User: The target is a CARD domain-containing protein from Amphimedon queenslandica.

Target sequence: MSLSDPVNINRSPPTAPFPPTQNSTFRGDIAHKAMTECTGMIKDYGIDNIHFLVDKLLEHKIISERKKKEITDGYTRQTAGERMDELLHIISSSIKMDGEVFGIFIDILREEGTRVTNALAGKLMEKYKE

Starting nanobody: QVQLQESGGGLVQAGGSLRLSCAASGRTSSLYAMGWFRQAPGKEREFVATIVGRYGNTYYTDSVKGRFTISRDNAKNTVYLQMNSLKPDDTAVYYCAASELVLNSAADPGNYDYWGQGTQVTVSS

Folding the sequences together gives this model.
């Protein structure tokens, strides 16, 4: 279509609402890779306090109330491991969309503050910085 | 309660350009993401582009990359879709969508809480 179209009289100004995120603490692509490389370790740690994790994800608007119920609802017959797998996929996918989610996940792990969750938080940060 | 109002649709010849706007009103401070979907007759609603988060990361479906640009003006609570190099295959009703949640998938319409009424874009040969 030519620029002579009668209703298309304006060139769109090039407006990026934000530059590529030099302002983000975490880059989503790097953080996603760190999560992926740690997935086996997370599963091997057997994080058992799924209710704490789910409540914090809800608080940070990473999951909805409906998603919380789906994960914790006895109707779906998921094992604890399958429920953790689903949560980790949600978190990892959200991190890819927005690197700030990685920092939130680290904060949740350290807020829970067990030996396991603190070690995992440290490992995730280590992998992010490699 | 968030309401979305699209504008800027119309008829354009192939190769032409249009700019869609979506103004959000109501409790817009709760919005995490705004984006665009489109639906051609007889097809499922498909993802086009979204802009998310405080830093405004953008995501596009493959068929529009390099041709469409999503942007936003936070002061006006408005998101724009600049559509260049339009093709007949781009003909569809374009819907603005918004989410209060962090997205785990840009392309899943179920992740968006609010929808506009749609604006028709028609690209003729």
């Amino acid at each position: 279509m030519s620029l002579s179209d009668p209703v298309n009289i304006n060139r769109s100004p090039p407006t990026a609402p934000f530059p590529p995120t030099q302002n983000s603490t975490f880059r989503g692509d790097i953080a996603h890779k760190a999560m992926t490389e740690c997935t086996g370790m997370i599963k091997d740690y057997g994080i058992d306090n799924i209710h704490f994790l789910v409540d914090k994800l809800l608080e940070h608007k990473i999951i909805s109330e409906r998603k919380k119920k789906e994960i914790t609802d006895g109707y779906t017959r998921q094992t604890a491991g399958e429920r953790m797998d689903e949560l980790l996929h949600i978190i990892s996918s959200s991190i890819k969309m927005d690197g700030e989610v990685f920092g939130i996940f680290i904060d949740i792990l350290r807020e829970e503050g067990t030996r396991v969750t603190n070690a995992l938080a440290g490992k995730l940060m280590e992998k992010y910085k490699e | 309660q968030v309401q979305l109002q699209e504008s800027g649709g119309g008829l354009v010849q192939a190769g032409g350009s249009l700019r869609l706007s979506c103004a959000a009103s109501g409790r817009t401070s709760s919005l995490y993401a705004m984006g665009w979907f489109r639906q051609a007759p007889g097809k499922e609603r498909e993802f086009v582009a979204t802009i998310v988060g405080r830093y405004g990361n953008t995501y596009y479906t493959d068929s529009v990359k390099g041709r469409f640009t999503i942007s936003r003006d936070n002061a006006k609570n408005t998101v724009y879709l600049q559509m260049n190099s339009l093709k007949p295959d781009d003909t569809a009703v374009y819907y603005c969508a918004a989410s209060e949640l962090v997205l785990n998938s840009a392309a899943d319409p179920g992740n968006y809480d609010y929808w506009g009424q749609g604006t028709q874009v028609t690209v003729s040969s």

Advisor: All structures and binding outcomes here are predictions from a model, and none is measured in an assay.

User: Numbering each chain sequentially, what comes of changing the binder's leucine 103 to phenylalanine?

Advisor: It is a predicted loss, so leucine stays. Leu103, in CDR3, rests against the target's Met97, whereas the variant cannot be placed reliably. A rigid aromatic ring may be too bulky here.

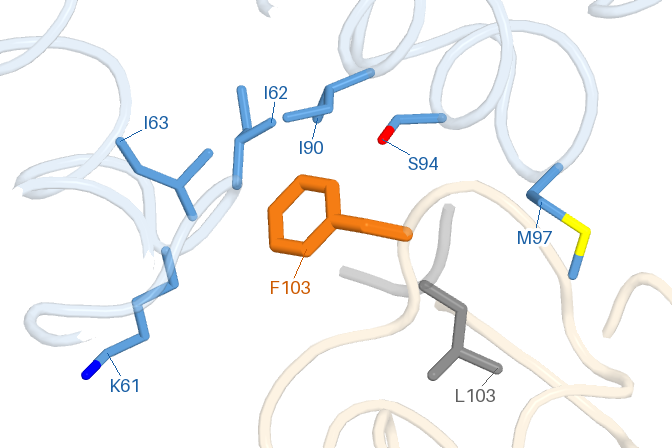
Leucine 103 (gray) to phenylalanine (orange), overlaid on the earlier pose, with target residues including Ile90, Ser94 and Met97 in blue. Dashes in these pictures mark polar contacts in a single prediction; only those that persist from model to model count as bonds in the text.

User: What about tyrosine 55 to arginine, in CDR2?

Advisor: That is superior by the score and becomes the best design so far. Tyrosine touches the target's Asn23, Ser24 and Glu100 and hydrogen-bonds to the Asn23 backbone. In a shifted pose, arginine lies against target Thr25, bonds to the Phe26 backbone and forms a salt bridge with Glu100. Pairing opposite charges plausibly helps.

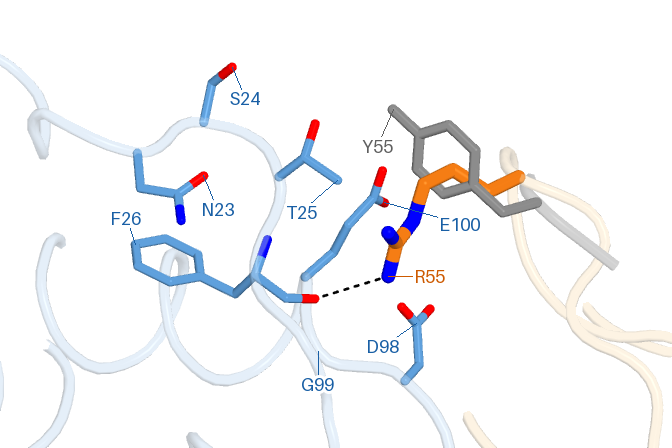
Tyrosine 55 to arginine, near target Asn23, Thr25, Phe26 and Glu100.

User: And valine 102 to glutamate, in CDR3?

Advisor: The predicted loss is large. Val102 shares a backbone-to-backbone hydrogen bond with target Lys61 and nestles against it and Ile62. The variant has no dependable placement, perhaps because burying a charge on this partly nonpolar surface is costly.

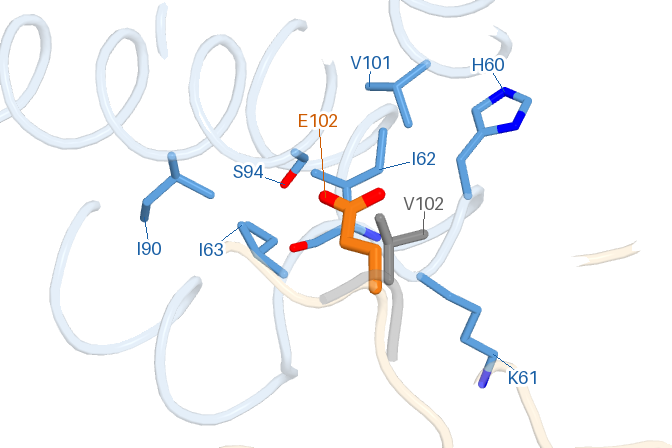
Valine 102 to glutamate on the earlier pose, with target Lys61, Ile62 and Val101.

User: How do tyrosine 32 to phenylalanine and asparagine 104 to arginine fare together?

Advisor: They are far inferior by the score. Beforehand, Tyr32 in CDR1 hydrogen-bonds to target Asp98, and Asn104 in CDR3 touches target Ser93. One substitution removes a hydroxyl and the other adds bulk and charge. The resulting pose is uncertain, and neither can be blamed alone.

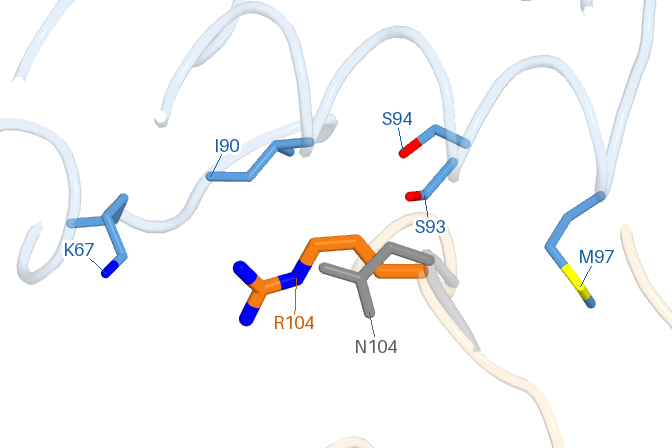
Asparagine 104 to arginine on the earlier pose, with target Lys67, Ile90 and Ser93.

User: What does leucine 101 to glycine do, in CDR3?

Advisor: It brings a predicted loss. Leu101 leans on the target's Lys61 and Ser64, and with glycine the model settles on no trustworthy arrangement. Both the missing side chain and a more flexible loop could contribute.

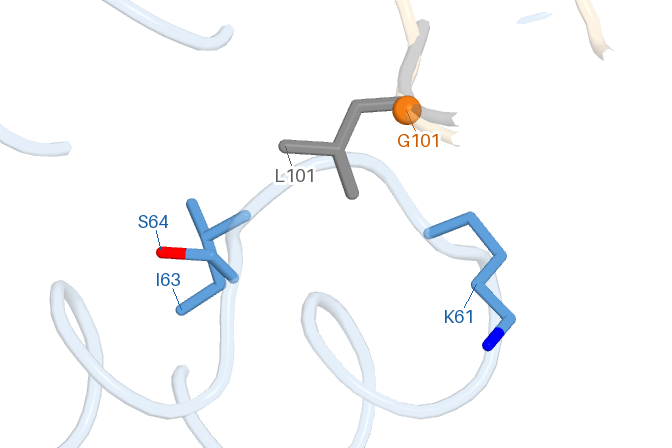
Leucine 101 to glycine on the earlier pose, with target Lys61, Ile63 and Ser64.

User: What about arginine 54 to tyrosine with asparagine 104 to tyrosine?

Advisor: This step gives a large predicted loss. Arg54, in CDR2, makes a salt bridge with target Glu100 that tyrosine cannot form, while a large ring replaces Asn104 beside target Ser93. The variant's placement is unreliable, and either substitution could be responsible.

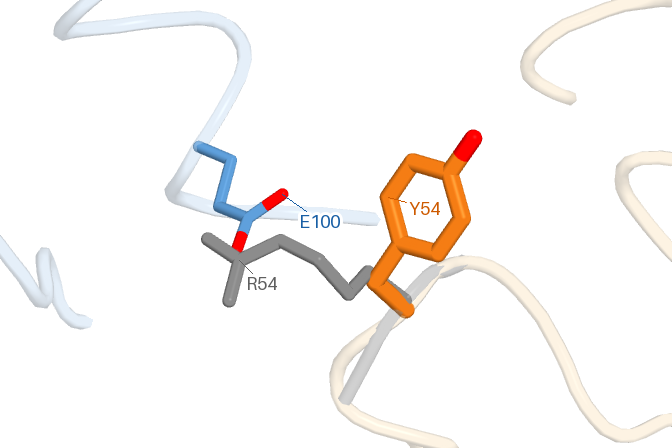
Arginine 54 to tyrosine on the earlier pose, with target Glu100.

User: And valine 52 to methionine with leucine 103 to glutamine?

Advisor: The pair is about level by the score and is not kept. In CDR2, Met52 presses on target Met97, which valine only grazes. Gln103 gives up leucine's firmer contact, merely brushing target Ser93, Ser94 and Met97. The pose moves, and binder Ala106 leaves Met97. Opposing effects may cancel.

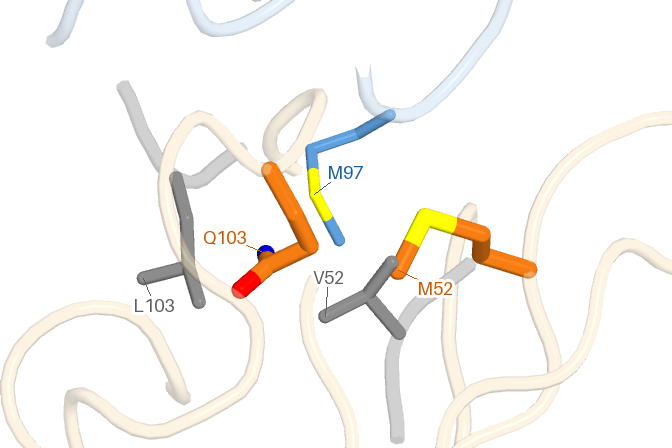
Valine 52 to methionine and leucine 103 to glutamine, with target Met97.

User: How does tyrosine 32 to arginine fare?

Advisor: The prediction is essentially unchanged, so tyrosine stays. The hydrogen bond to target Asp98 gives way to faint contact with His60 and Lys61. As the pose shifts, binder Val52 and Arg72 gain contact with target Met97 and Phe18 respectively, while binder Arg55 loses Thr25 and Ala106 loses Met97. The trade appears even.

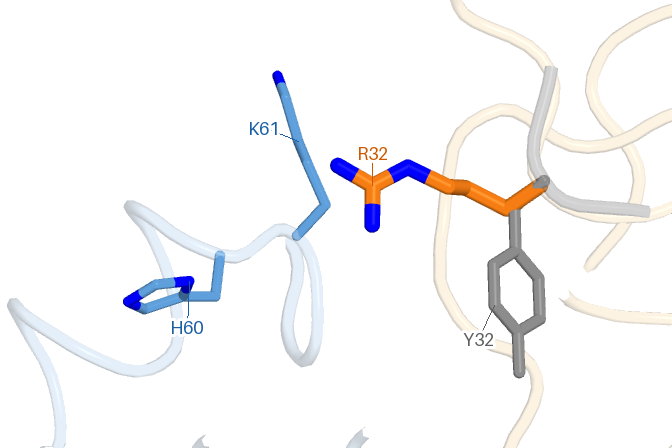
Tyrosine 32 to arginine on the new pose, with target His60 and Lys61.

User: What about leucine 101 to histidine?

Advisor: A predicted gain makes this the best design so far. Histidine keeps the contacts with target Lys61 and Ser64 and adds Ile63. In the adjusted pose, binder Val102 reaches target Val101 and binder Asn104 reaches target Ile90, though binder Ala106 parts from Met97. A flat, polar ring may suit this mixed surface.

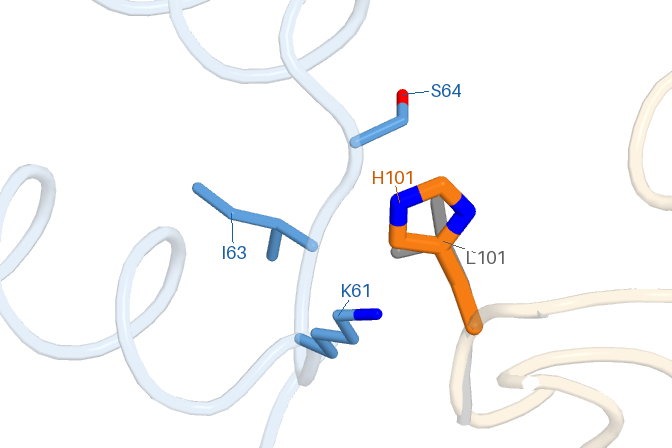
Leucine 101 to histidine on the new pose, with target Lys61, Ile63 and Ser64.

User: And valine 52 to isoleucine?

Advisor: It is superior by the score and carried forward. The pose shifts, and isoleucine sits against target Met97, which valine scarcely reaches. The extra carbon probably improves the hydrophobic fit.

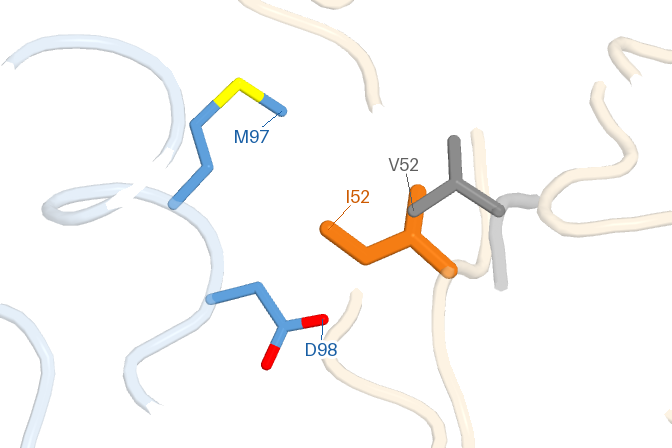
Valine 52 to isoleucine, with target Met97 and Asp98.

User: What happens with proline 109 to leucine, in CDR3?

Advisor: The result is a predicted gain, and leucine is kept. Neither residue touches the target consistently, so direct contacts do not explain it. The pose changes and binder Val102 gains packing against target Lys61, which suggests an indirect effect through the loop.

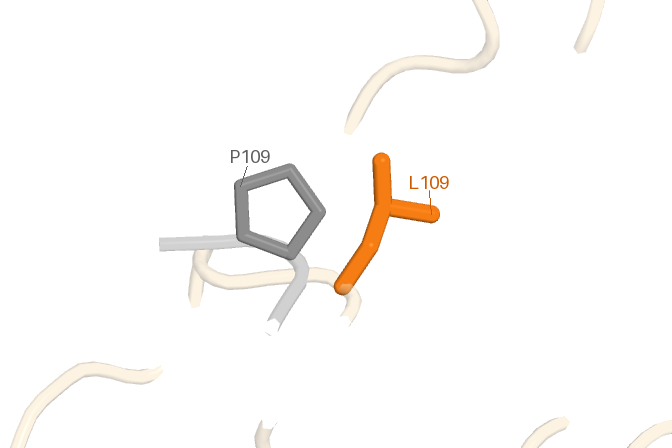
Proline 109 to leucine, with no target residue near enough to show.

User: How about the binder's glutamate 100 to aspartate with leucine 103 to isoleucine?

Advisor: Together they are superior by the score, and both join the best design so far. In CDR3, Asp100 skims target Lys61 just as glutamate does. Ile103 keeps the contact with target Met97 and adds a backbone hydrogen bond to Ser94, while binder Val102 loses touch with Ser94 as the pose moves. The new bond may help, but neither substitution is tested alone.

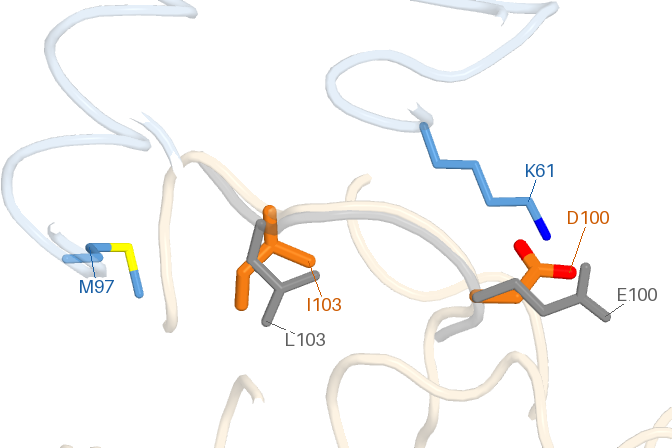
Glutamate 100 to aspartate and leucine 103 to isoleucine, with target Lys61 and Met97.

User: And valine 102 to methionine?

Advisor: That is inferior by the score, so valine remains. Methionine retains the backbone bond to target Lys61 and the contacts with target Lys61, Ile62 and Val101, and adds the target's Ile104. The pose shifts, bringing binder Asn104 against target Ser93. These added contacts leave the loss unexplained.

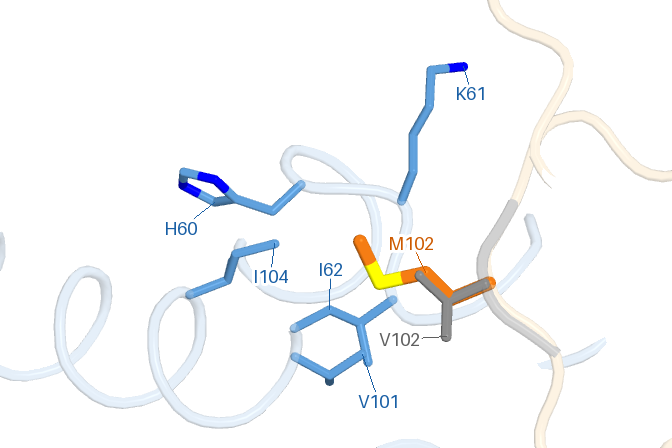
Valine 102 to methionine on the new pose, with target Lys61, Ile62, Val101 and Ile104.

User: What does tyrosine 59 to valine do, in CDR2?

Advisor: It causes a large predicted loss. Tyr59 lies against target Met97 and hydrogen-bonds to its backbone. Valine, in an altered pose, makes no lasting contact and is probably too short to reach.

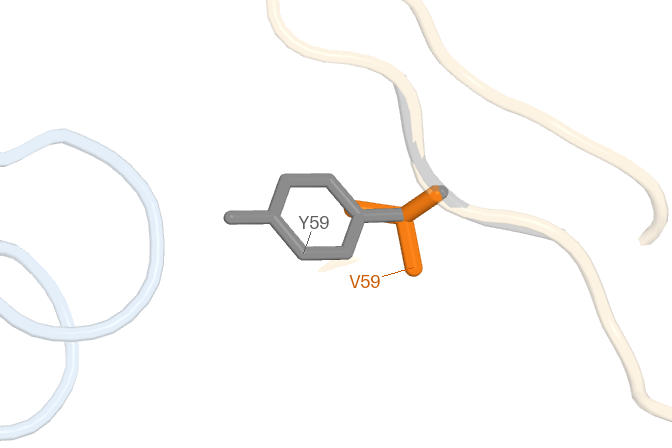
Tyrosine 59 to valine on the new pose, with no target residue near enough to show.

User: And arginine 55 to glycine with tyrosine 59 to phenylalanine?

Advisor: By the score it is roughly a tie, and neither is kept. Glycine gives up arginine's contacts with target Thr25, Phe26 and Glu100, and binder Arg54 also slips off Glu100 as the pose moves. Phe59 loses the hydrogen bond but still rests on target Met97, hinting that the ring matters more than the hydroxyl. The contacts do not explain why so much is shed at so little cost.

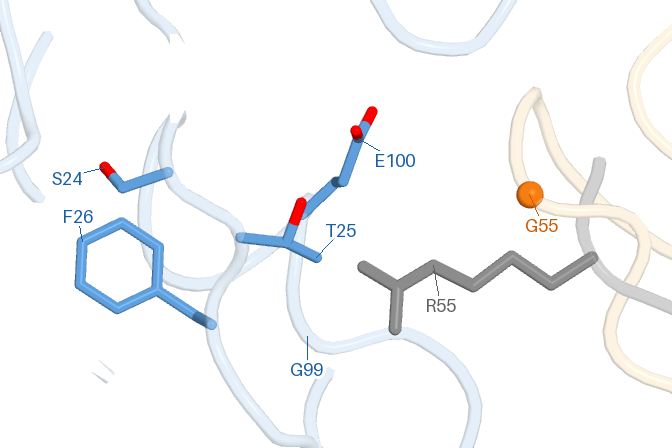
Arginine 55 to glycine, with target Thr25, Phe26 and Glu100.

User: What about tyrosine 32 to lysine?

Advisor: Lysine is far inferior by the score. The hydrogen bond to target Asp98 disappears, leaving a glancing contact with Lys61, while binder Val102 regains target Ser94 in a shifted pose. Arginine loses the same bond without penalty in an earlier background, so that bond alone does not account for the result.

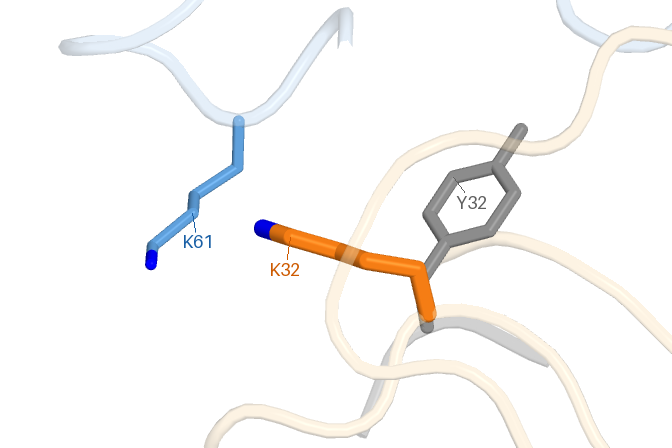
Tyrosine 32 to lysine on the new pose, with target Lys61.

User: Which design is best overall?

Advisor: It is the one carrying Ile52, Arg55, Asp100, His101, Ile103 and Leu109. It shows a large predicted gain over the start, and its interface is modelled with confidence.

Final sequence: QVQLQESGGGLVQAGGSLRLSCAASGRTSSLYAMGWFRQAPGKEREFVATIIGRRGNTYYTDSVKGRFTISRDNAKNTVYLQMNSLKPDDTAVYYCAASDHVINSAADLGNYDYWGQGTQVTVSS

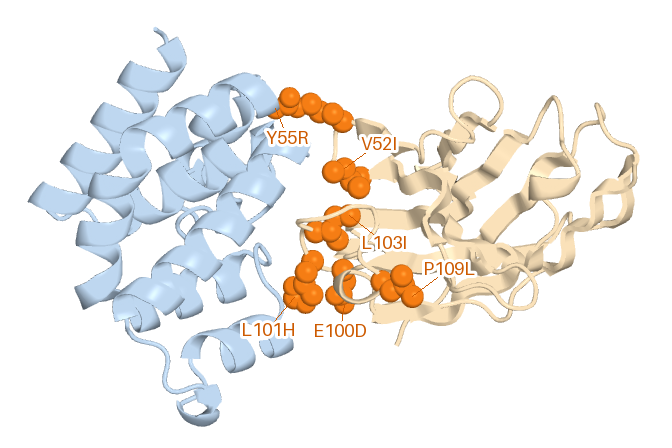
The final complex, with the target pale blue, the binder pale orange and the substituted side chains as orange spheres.

User: What does this target want from a binder?

Advisor: The predictions favor surrounding the target's Met97 with hydrophobic side chains: isoleucine at binder position 52, a medium aliphatic residue at 103 and an aromatic ring at 59. Binder Asn57 and Tyr59 also hydrogen-bond to that methionine's backbone.

Along the target's Lys61 to Ser64, they favor histidine at binder position 101 and a compact valine at 102, whose backbone pairs with Lys61. Leucine at 109 seems to help indirectly. Binder Arg54 and Arg55 complement target Glu100, although Arg55 appears dispensable in one paired step. Tyrosine at 32 bonds to target Asp98, and no replacement tried improves on it.

In the binder, the predictions argue against lysine at 32, valine at 59, glycine at 101, glutamate or methionine at 102, and phenylalanine at 103. Bulky replacements for Asn104, which ends up against target Ile90 and Ser94, also look risky, though that evidence comes only from paired substitutions.